Reshaping an antibody Fv against acetolactate synthase

The surface that this antibody Fv covered on its target, acetolactate synthase from Bacteroidota, was made of beta strands, their neighbouring loops and one side of a helix. Hydrophobic side chains lay among charged ones. All structures and binding outcomes here were computed, not measured.

Target sequence, possibly a single domain: MKTIKQISIFLENQRGKLSDILTALKDENIEIQAASVADTIDYGILRLITSNQVKASELLSAKGHLVIINEVLAIEVESDTAAFANAIDVLTSGGCTINYLYTFHKAGKLVLIIRPSNLEKAEKVALSNGLNLIRGWE

Starting binder: VH: QVQLVESGPGRVKPSQTLSLTCTVSGDAIFKKPVLWNWIRQPAGKELEWIGRILTPEFLGYNPSLKSRVTISVDRSKNEFSLTLNSVTAADTAVYFCGRSRGGHYIDYWGQGTLVTVSS VL: AIQMTQSPSTLSASVGDRVTITCRASQDIAKRLAWYQQKPGKAPKLLIYDATKLQSGVPTRFSGSGSGTEFTLTISSLQPDDFASYYCQQSIEDSTFGRGTKVEIK

Modelled complex:
């Protein structure tokens, strides 16, 4: 599958925890390429794309965090609203449900990080309709 | 502390569906970010991890069982469940539920329930 | 998938003996390894997590060592309660257990 790994870190009591996580990654020279924080009723979730997902997961797990690696789509589009909207329309018209997304800019392009409800279906829909699925950025 | 109790039928016929429930007490399933696991052990044999769930997004299965297994949660009953389709005699085992945290090791285990697959 | 090779499969020992059980991973798993004790008819009990850390309530005669691909569980002075089966587990994404080591009375 043409996906990337995301790490999800669960934040029960959030005071200082984000800063501690960021400091730990900095001290090990692990670069954050994309990040998103979501709250649920019961805890927070920090979602990260880093330069070394296995090392980041091991480091943060060793510090007592619950860390899970899961797969997401990374779709590169032109950096404008029409390109963003087209990518979403392709997925939704193909019968895909998007559970969440976050974005970042790189090299004048927009990268959409997307977790669909059905990863295999969404990958097929994206590829069949010519969306640029990427595995990383240089 | 946390207590886990497996329940379900003791016997299932070949080709039918095995269904088990783990009831959790002392901890609400969704109040803390922990993983809820199913593990099995045939008599005199090694432990085999079946899968785990925190939420439907954070659900993982043993690749050797993935085509036949479903794990789900019922937040309102503080339960999580295992469904294994198309069982054979090779699925005869003691089934355990278990809790894991950040290191994915299992710190609390249920007592286990024997499921026998026979005609 | 990550294969876990545990040795020996059976070990005969006397009370007071130093017992060593080894576990080898087919690839580097850093310190993502746990050790469990299981007695007949009972659920496994966690002894060691993250290769070296002792679970609360576990006697200090149990210790774990190793990193990467080679790991060891040591019982410094075997007690009557320690005659049981022991399992290692790699605790990365798709958890895998070793085949177990039965520690028997000599």
């Amino acid at each position: 599958m043409k996906t990337i790994k995301q790490i999800s870190i669960f934040l029960e009591n959030q005071r200082g925890k984000l800063s501690d996580i960021l400091t730990a990654l900095k001290d090990e020279n692990i670069e954050i390429q994309a990040a998103s924080v979501a709250d649920t009723i019961d805890y927070g979730i920090l979602r990260l794309i880093t330069s070394n997902q296995v090392k980041a997961s091991e480091l943060l797990s060793a510090k007592g965090h619950l860390v899970i690696i899961n797969e997401v789509l990374a779709i590169e589009v032109e950096s404008d609203t029409a390109a963003f909207a087209n990518a979403i329309d392709v997925l939704t018209s193909g019968g895909c449900t998007i559970n969440y997304l976050y974005t970042f800019h790189k090299a004048g392009k927009l990268v959409l990080i997307i977790r669909p409800s059905n990863l295999e279906k969404a990958e097929k829909v994206a590829l069949s309709n010519g969306l640029n699925l990427i595995r990383g950025w240089e | 502390q946390v207590q886990l109790v497996e329940s379900g039928p003791g016997r299932v016929k070949p080709s039918q569906t095995l269904s088990l429930t783990c009831t959790v007490s002392g901890d609400a399933i969704f109040k803390k970010p922990v993983l809820w696991n199913w593990i099995r052990q045939p008599a005199g044999k090694e432990l085999e991890w079946i899968g785990r769930i925190l939420t439907p997004e954070f659900l993982g299965y043993n690749p050797s069982l993935k085509s036949r297994v479903t794990i789900s949660v019922d937040r309102s009953k503080n339960e999580f469940s295992l469904t294994l389709n198309s069982v054979t005699a090779a699925d005869t085992a003691v089934y355990f539920c278990g809790r894991s945290r950040g290191g994915h090791y299992i710190d609390y285990w249920g007592q286990g329930t024997l499921v026998t697959v026979s005609s | 998938a990550i294969q876990m090779t545990q040795s020996p499969s059976t070990l005969s020992a006397s009370v007071g003996d130093r017992v060593t059980i080894t576990c080898r991973a087919s690839q580097d798993i850093a310190k993502r390894l746990a050790w469990y004790q299981q007695k007949p008819g009972k659920a496994p009990k966690l002894l060691i997590y993250d290769a070296t850390k002792l679970q609360s309530g576990v006697p200090t005669r149990f210790s774990g060592s190793g990193s990467g691909t080679e790991f060891t569980l040591t019982i410094s002075s075997l007690q009557p309660d320690d005659f049981a089966s022991y399992y290692c587990q790699q605790s990365i994404e798709d958890s895998t257990f070793g085949r177990g080591t039965k520690v028997e009375i000599k």

Numbering runs sequentially along each chain. Binder residues are marked VH or VL, and unmarked residues belong to the target.

The first mutant carried VH F30M and VH F58P. VH Phe30 had grazed Asp42 and Tyr43, while VH Phe58 lay against Ser8, Phe10 and Ile68. Judged against the starting design, the pair conferred greatly diminished predicted binding. No reliable pose emerged. Proline may have removed an aromatic contact and distorted the loop.

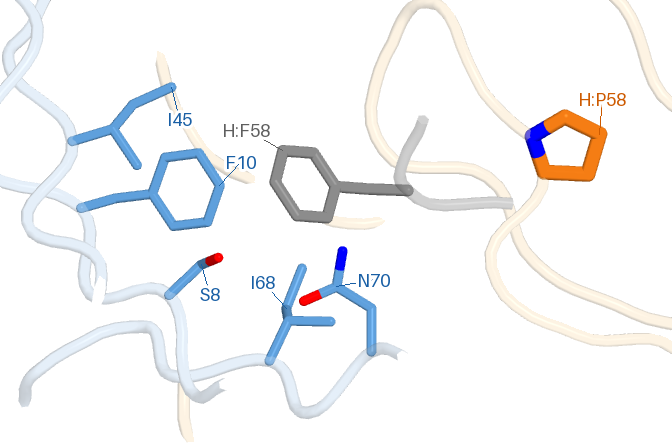
VH F58P overlaid on the earlier pose, with the old side chain gray, the new orange, and target residues including Ser8, Phe10 and Ile68 blue. In every panel, a dashed line is a polar contact in that particular model; the discussion ignores those that don't recur across predictions.

VH L35N and VH E57R replaced a leucine resting on Ile68 and a glutamate that formed a salt bridge with Arg47 and hydrogen bonds with Asn70 and Tyr100. With these swaps, the modelled complex seemed far more loosely bound. Its geometry was uncertain, but charge repulsion near Arg47 and Arg115, or lost hydrophobic contact, could have been responsible.

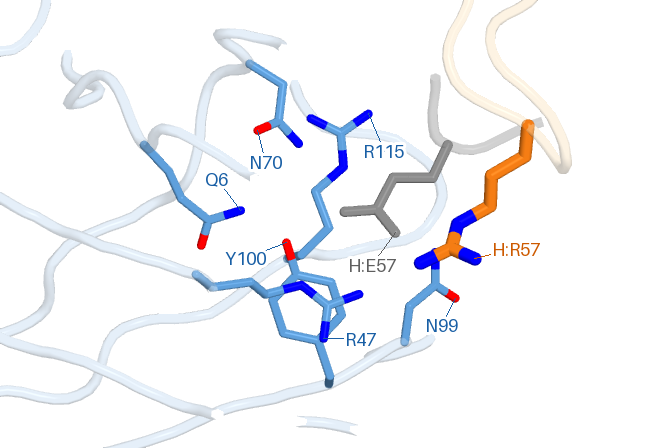
VH E57R overlaid on the earlier pose, near Arg47, Tyr100 and Arg115.

Next came VH L59A and VL R32L. The leucine had no lasting contact, and the arginine brushed Ser57, Glu58 and Ser61 on the helix. The pair helped predicted binding and became the running best. VH Ala59 stayed clear of the target, while VL Leu32 settled against Glu58, perhaps fitting the helix better than a long, flexible arginine.

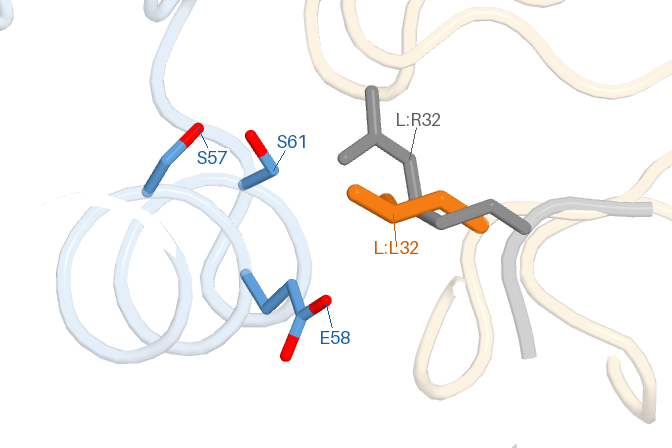
VL R32L beside Ser57, Glu58 and Ser61.

VH G103N and VH H104W altered CDR-H3, where the glycine skimmed Ser61 and His65 and the histidine hydrogen-bonded to the Val67 backbone. Through these swaps, predicted affinity fell sharply. The binder could not be placed with confidence, possibly because the larger residues crowded the loop.

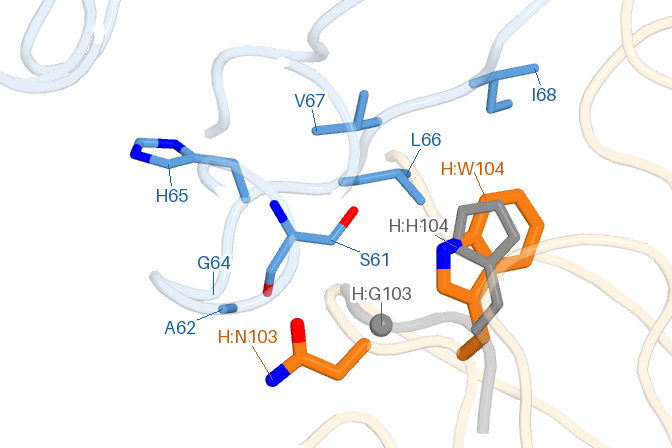
VH H104W and VH G103N near Ser61, His65 and Val67.

VH E57M and VH H104L replaced that same histidine and the glutamate, which now hydrogen-bonded to Tyr100 and leaned on Arg115. Put simply, the binder was predicted to stick less tightly. VH Met57 found no steady partner, and VH Leu104 only grazed Val67 and Ile68. New contacts elsewhere, with Tyr43 and Ser61, apparently did not repay the lost hydrogen bonds.

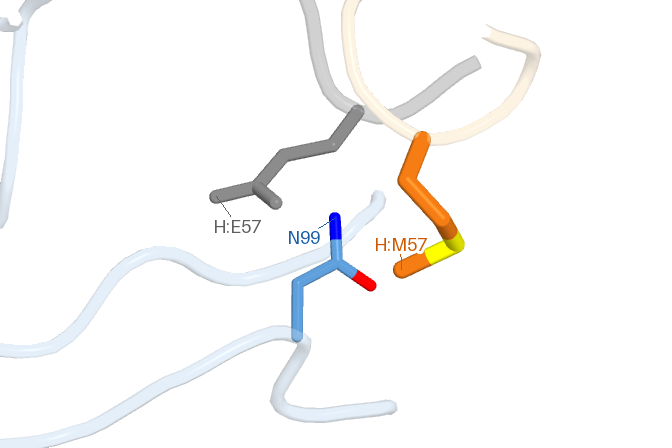
VH E57M near Asn99, with the old binder overlaid on the new pose.

VH E57D shortened the glutamate at Tyr100, and VH G103Q enlarged the glycine beside Ser61 and His65. After these swaps, the modelled binder held on far more loosely than the running best. VH Asp57 lost the glutamate's contacts, perhaps for lack of reach, and VH Gln103 merely brushed Ser61.

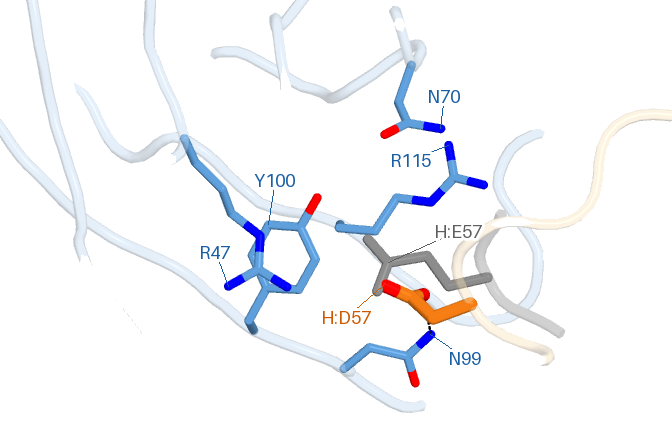
VH E57D with Arg47, Tyr100 and Arg115.

The same swap beside Tyr100, VH E57D, was then paired with VH K31S, at a lysine that skimmed Asp42 and Tyr43. Judged against the running best, this mutant showed diminished predicted binding. VH Ser31 made no steady contact, and VH Asp57 only grazed Asn70, Asn99 and Arg115, again suggesting that charge could not make up for length.

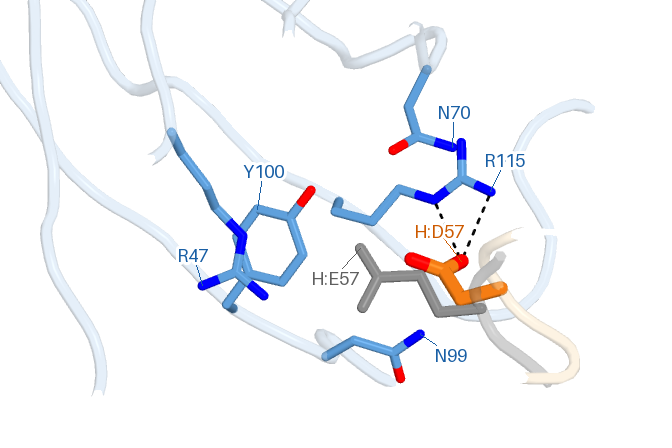
VH E57D with Asn70, Asn99 and Arg115.

VH K32I and VH L35I changed a lysine lightly touching Glu12 and a leucine now resting on Leu66. With them, the modelled complex seemed much more loosely bound. Yet VH Ile32 still brushed Glu12, and VH Ile35 met both Leu66 and Ile68, so the contacts did not explain the loss.

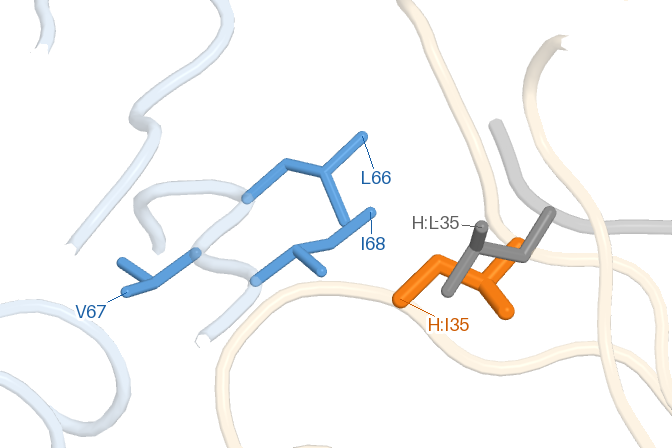
VH L35I beside Leu66, Val67 and Ile68.

Consider VH F58M with VH G102A. The phenylalanine had covered Ser8, Phe10, Ile68 and Asn70, and the glycine skimmed Gly64, His65 and Leu66. The pair hurt predicted binding. VH Ala102 pressed on Gly64, but VH Met58 kept only Phe10, and VH Glu57 lost its bond to Tyr100. A broad ring probably covered the strands better than a narrow chain.

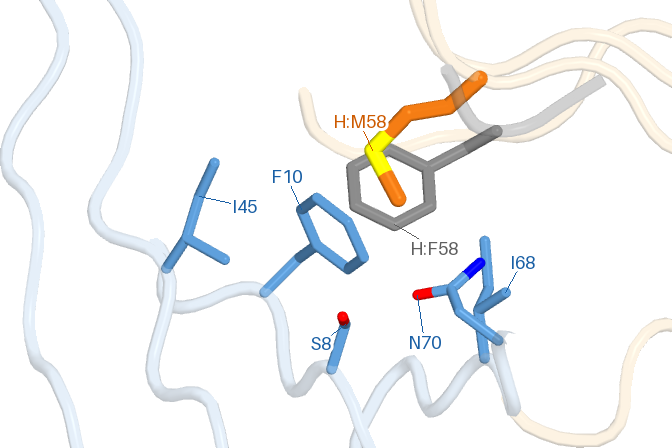
VH F58M with Ser8, Phe10, Ile68 and Asn70.

VL I92Y and VL S95G replaced an isoleucine grazing Glu58 and Ile69 and a serine without steady contact. Through these swaps, predicted affinity rose, and both were carried forward. VL Tyr92 lay against Lys5, Gln53, Val54, Ser57 and Ile69, plausibly filling the space between strand and helix, though the glycine may also have contributed. VL Gln27 gained a hydrogen bond to Lys5 and the VL Lys31 backbone gained one to Glu58, while VH Glu57 lost its bond to Tyr100.

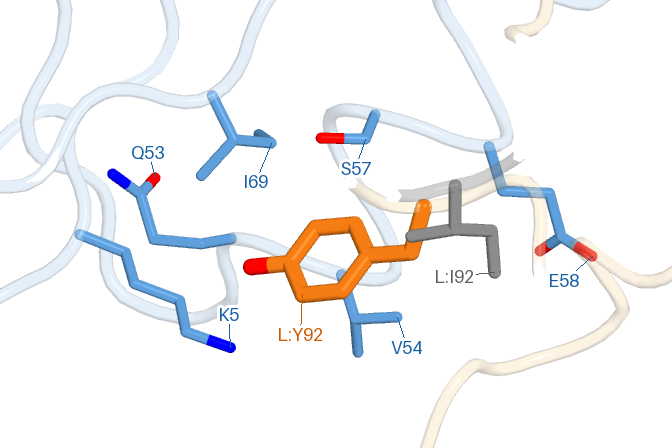
VL I92Y among Lys5, Gln53, Val54, Ser57 and Ile69.

VH P33G removed a proline nestled against Phe10, Glu12, Tyr43 and Leu66, and VL E93D shortened a glutamate that paired with Lys5, touched Ile69 and lay near Glu71. Put simply, the binder was expected to stick far less tightly. VH Gly33 only brushed Leu66, while VL Asp93 kept the salt bridge and the Ile69 contact. Lost proline packing was the most visible change, but the blame could not be assigned to either swap.

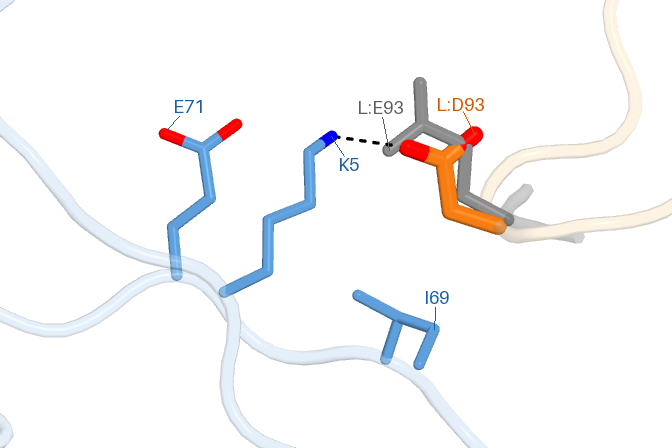
VL E93D with Lys5, Ile69 and Glu71.

VH T55N and VH E57I changed a threonine resting on Tyr43 and a glutamate that by now had no steady partner. Afterwards, the modelled binder held on about as tightly as the running best, which was retained. VH Asn55 grazed Tyr43, and VH Ile57 stayed unengaged. The glutamate seemed replaceable once its bonds were gone.

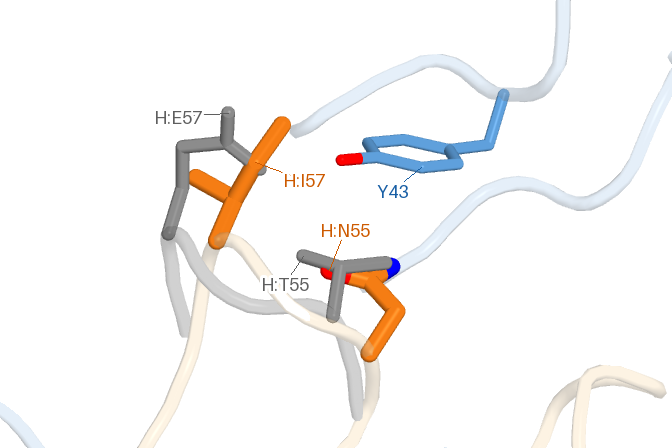
VH T55N and VH E57I near Tyr43.

VL D28Y and VL A30N replaced an aspartate skimming Val54 and an alanine set against Glu58. Judged against the running best, they conferred no clear change in predicted binding and were not kept. Both new residues met Glu58, the asparagine with a hydrogen bond. The pose shifted, restoring VH Glu57's bonds to Asn70 and Tyr100 but costing VH contacts with Leu66 and Ile68, so gains and losses may have cancelled.

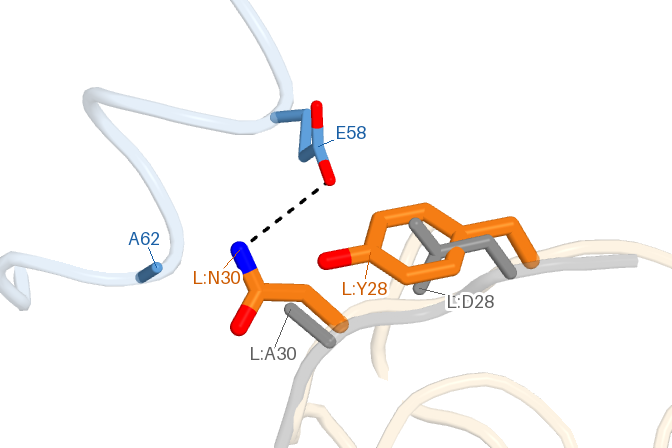
VL A30N and VL D28Y near Glu58 and Ala62, with the old binder overlaid on the new pose.

VL Q27D and VL I29V changed the glutamine bonded to Lys5 and an isoleucine brushing Val54. With them, the modelled complex seemed about as tightly bound, and the running best stood. VL Val29 still brushed Val54, but the hydrogen bonds to Lys5 and, from VL Lys31, to Glu58 disappeared, suggesting that they contributed little.

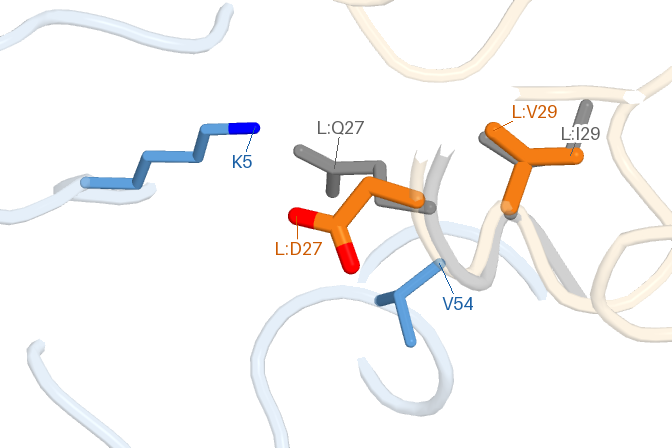
VL Q27D and VL I29V with Lys5 and Val54.

Now take VH P33G with VH H104L. The proline had contacted Phe10, Glu12, Tyr43 and Leu66, while the histidine bonded to the Val67 backbone and leaned on Ile68. The pair helped predicted binding and became the running best, although each swap had earlier appeared in a losing mutant. Both new residues touched the target only lightly. However, VH Thr55 and VH Glu57 gained hydrogen bonds to Tyr43, and the latter reached Ile45, so CDR-H2 may have settled more favorably.

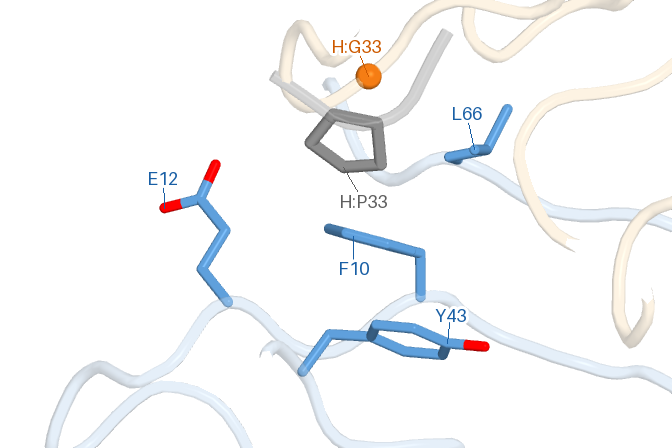
VH P33G with Phe10, Glu12, Tyr43 and Leu66.

VH L35I and VH R101Y replaced the leucine on Leu66 and an arginine then lacking steady contact. Through these swaps, predicted affinity fell steeply. No dependable pose remained, but a second loss involving VH Ile35 suggested that branching close to the backbone fitted poorly there.

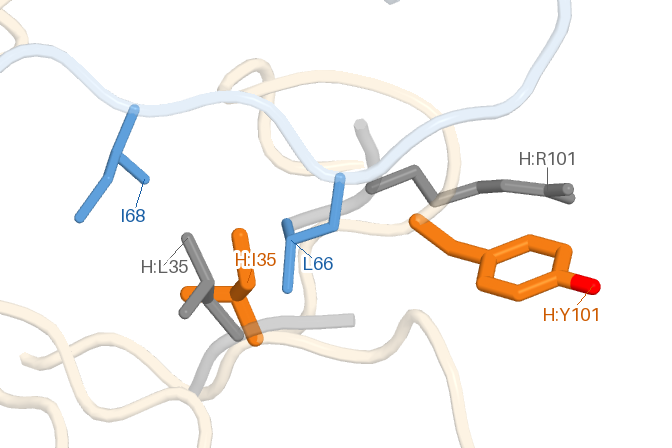
VH L35I and VH R101Y overlaid on the earlier pose, near Leu66 and Ile68.

VH F58P and VL E93D changed the ring now spanning Ser8, Ile9, Phe10, Tyr43, Ile45 and Ile68, and the glutamate paired with Lys5. Put simply, the binder was predicted to stick far less tightly. VL Asp93 kept its contacts, but VH Pro58 only grazed Asn99 and Arg115, and VH Thr55 let go of Tyr43. Losing the aromatic anchor was a likely cause.

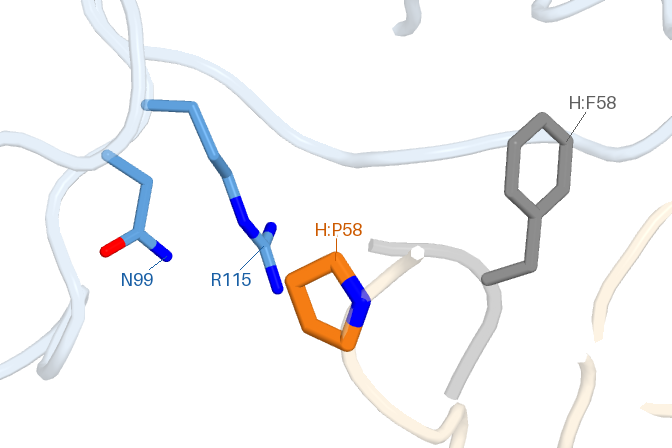
VH F58P near Asn99 and Arg115, with the old binder overlaid on the new pose.

The best design overall combined VH P33G, L59A and H104L with VL R32L, I92Y and S95G. It was predicted to bind far better than the start, with moderate confidence in its modelled interface.

Final binder: VH: QVQLVESGPGRVKPSQTLSLTCTVSGDAIFKKGVLWNWIRQPAGKELEWIGRILTPEFAGYNPSLKSRVTISVDRSKNEFSLTLNSVTAADTAVYFCGRSRGGLYIDYWGQGTLVTVSS VL: AIQMTQSPSTLSASVGDRVTITCRASQDIAKLLAWYQQKPGKAPKLLIYDATKLQSGVPTRFSGSGSGTEFTLTISSLQPDDFASYYCQQSYEDGTFGRGTKVEIK

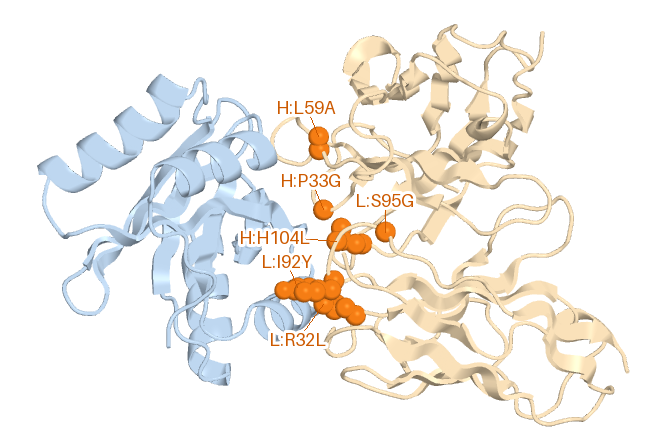
The final complex, with the target pale blue, the binder pale orange and changed side chains as orange spheres.

On this target, the predictions favored two aromatic anchors: VH Phe58 on the strands around Phe10 and Ile68, and VL Tyr92 between strand and helix. Around them, they favored leucines at VH 35 and VL 32, hydrogen-bonding side chains at VH 55 and 57 facing Tyr43, and salt bridges from VH Arg75 to Asp42 and VL Glu93 to Lys5. Glycine at VH 33 and leucine at VH 104 were favored only when tried together.

The predictions disfavored replacing VH Phe58 or VH Leu35, enlarging VH Gly103, shortening VL Glu93, or changing VH Glu57 while it held hydrogen bonds. Because the swaps always came in pairs, each preference at a single position remains an inference.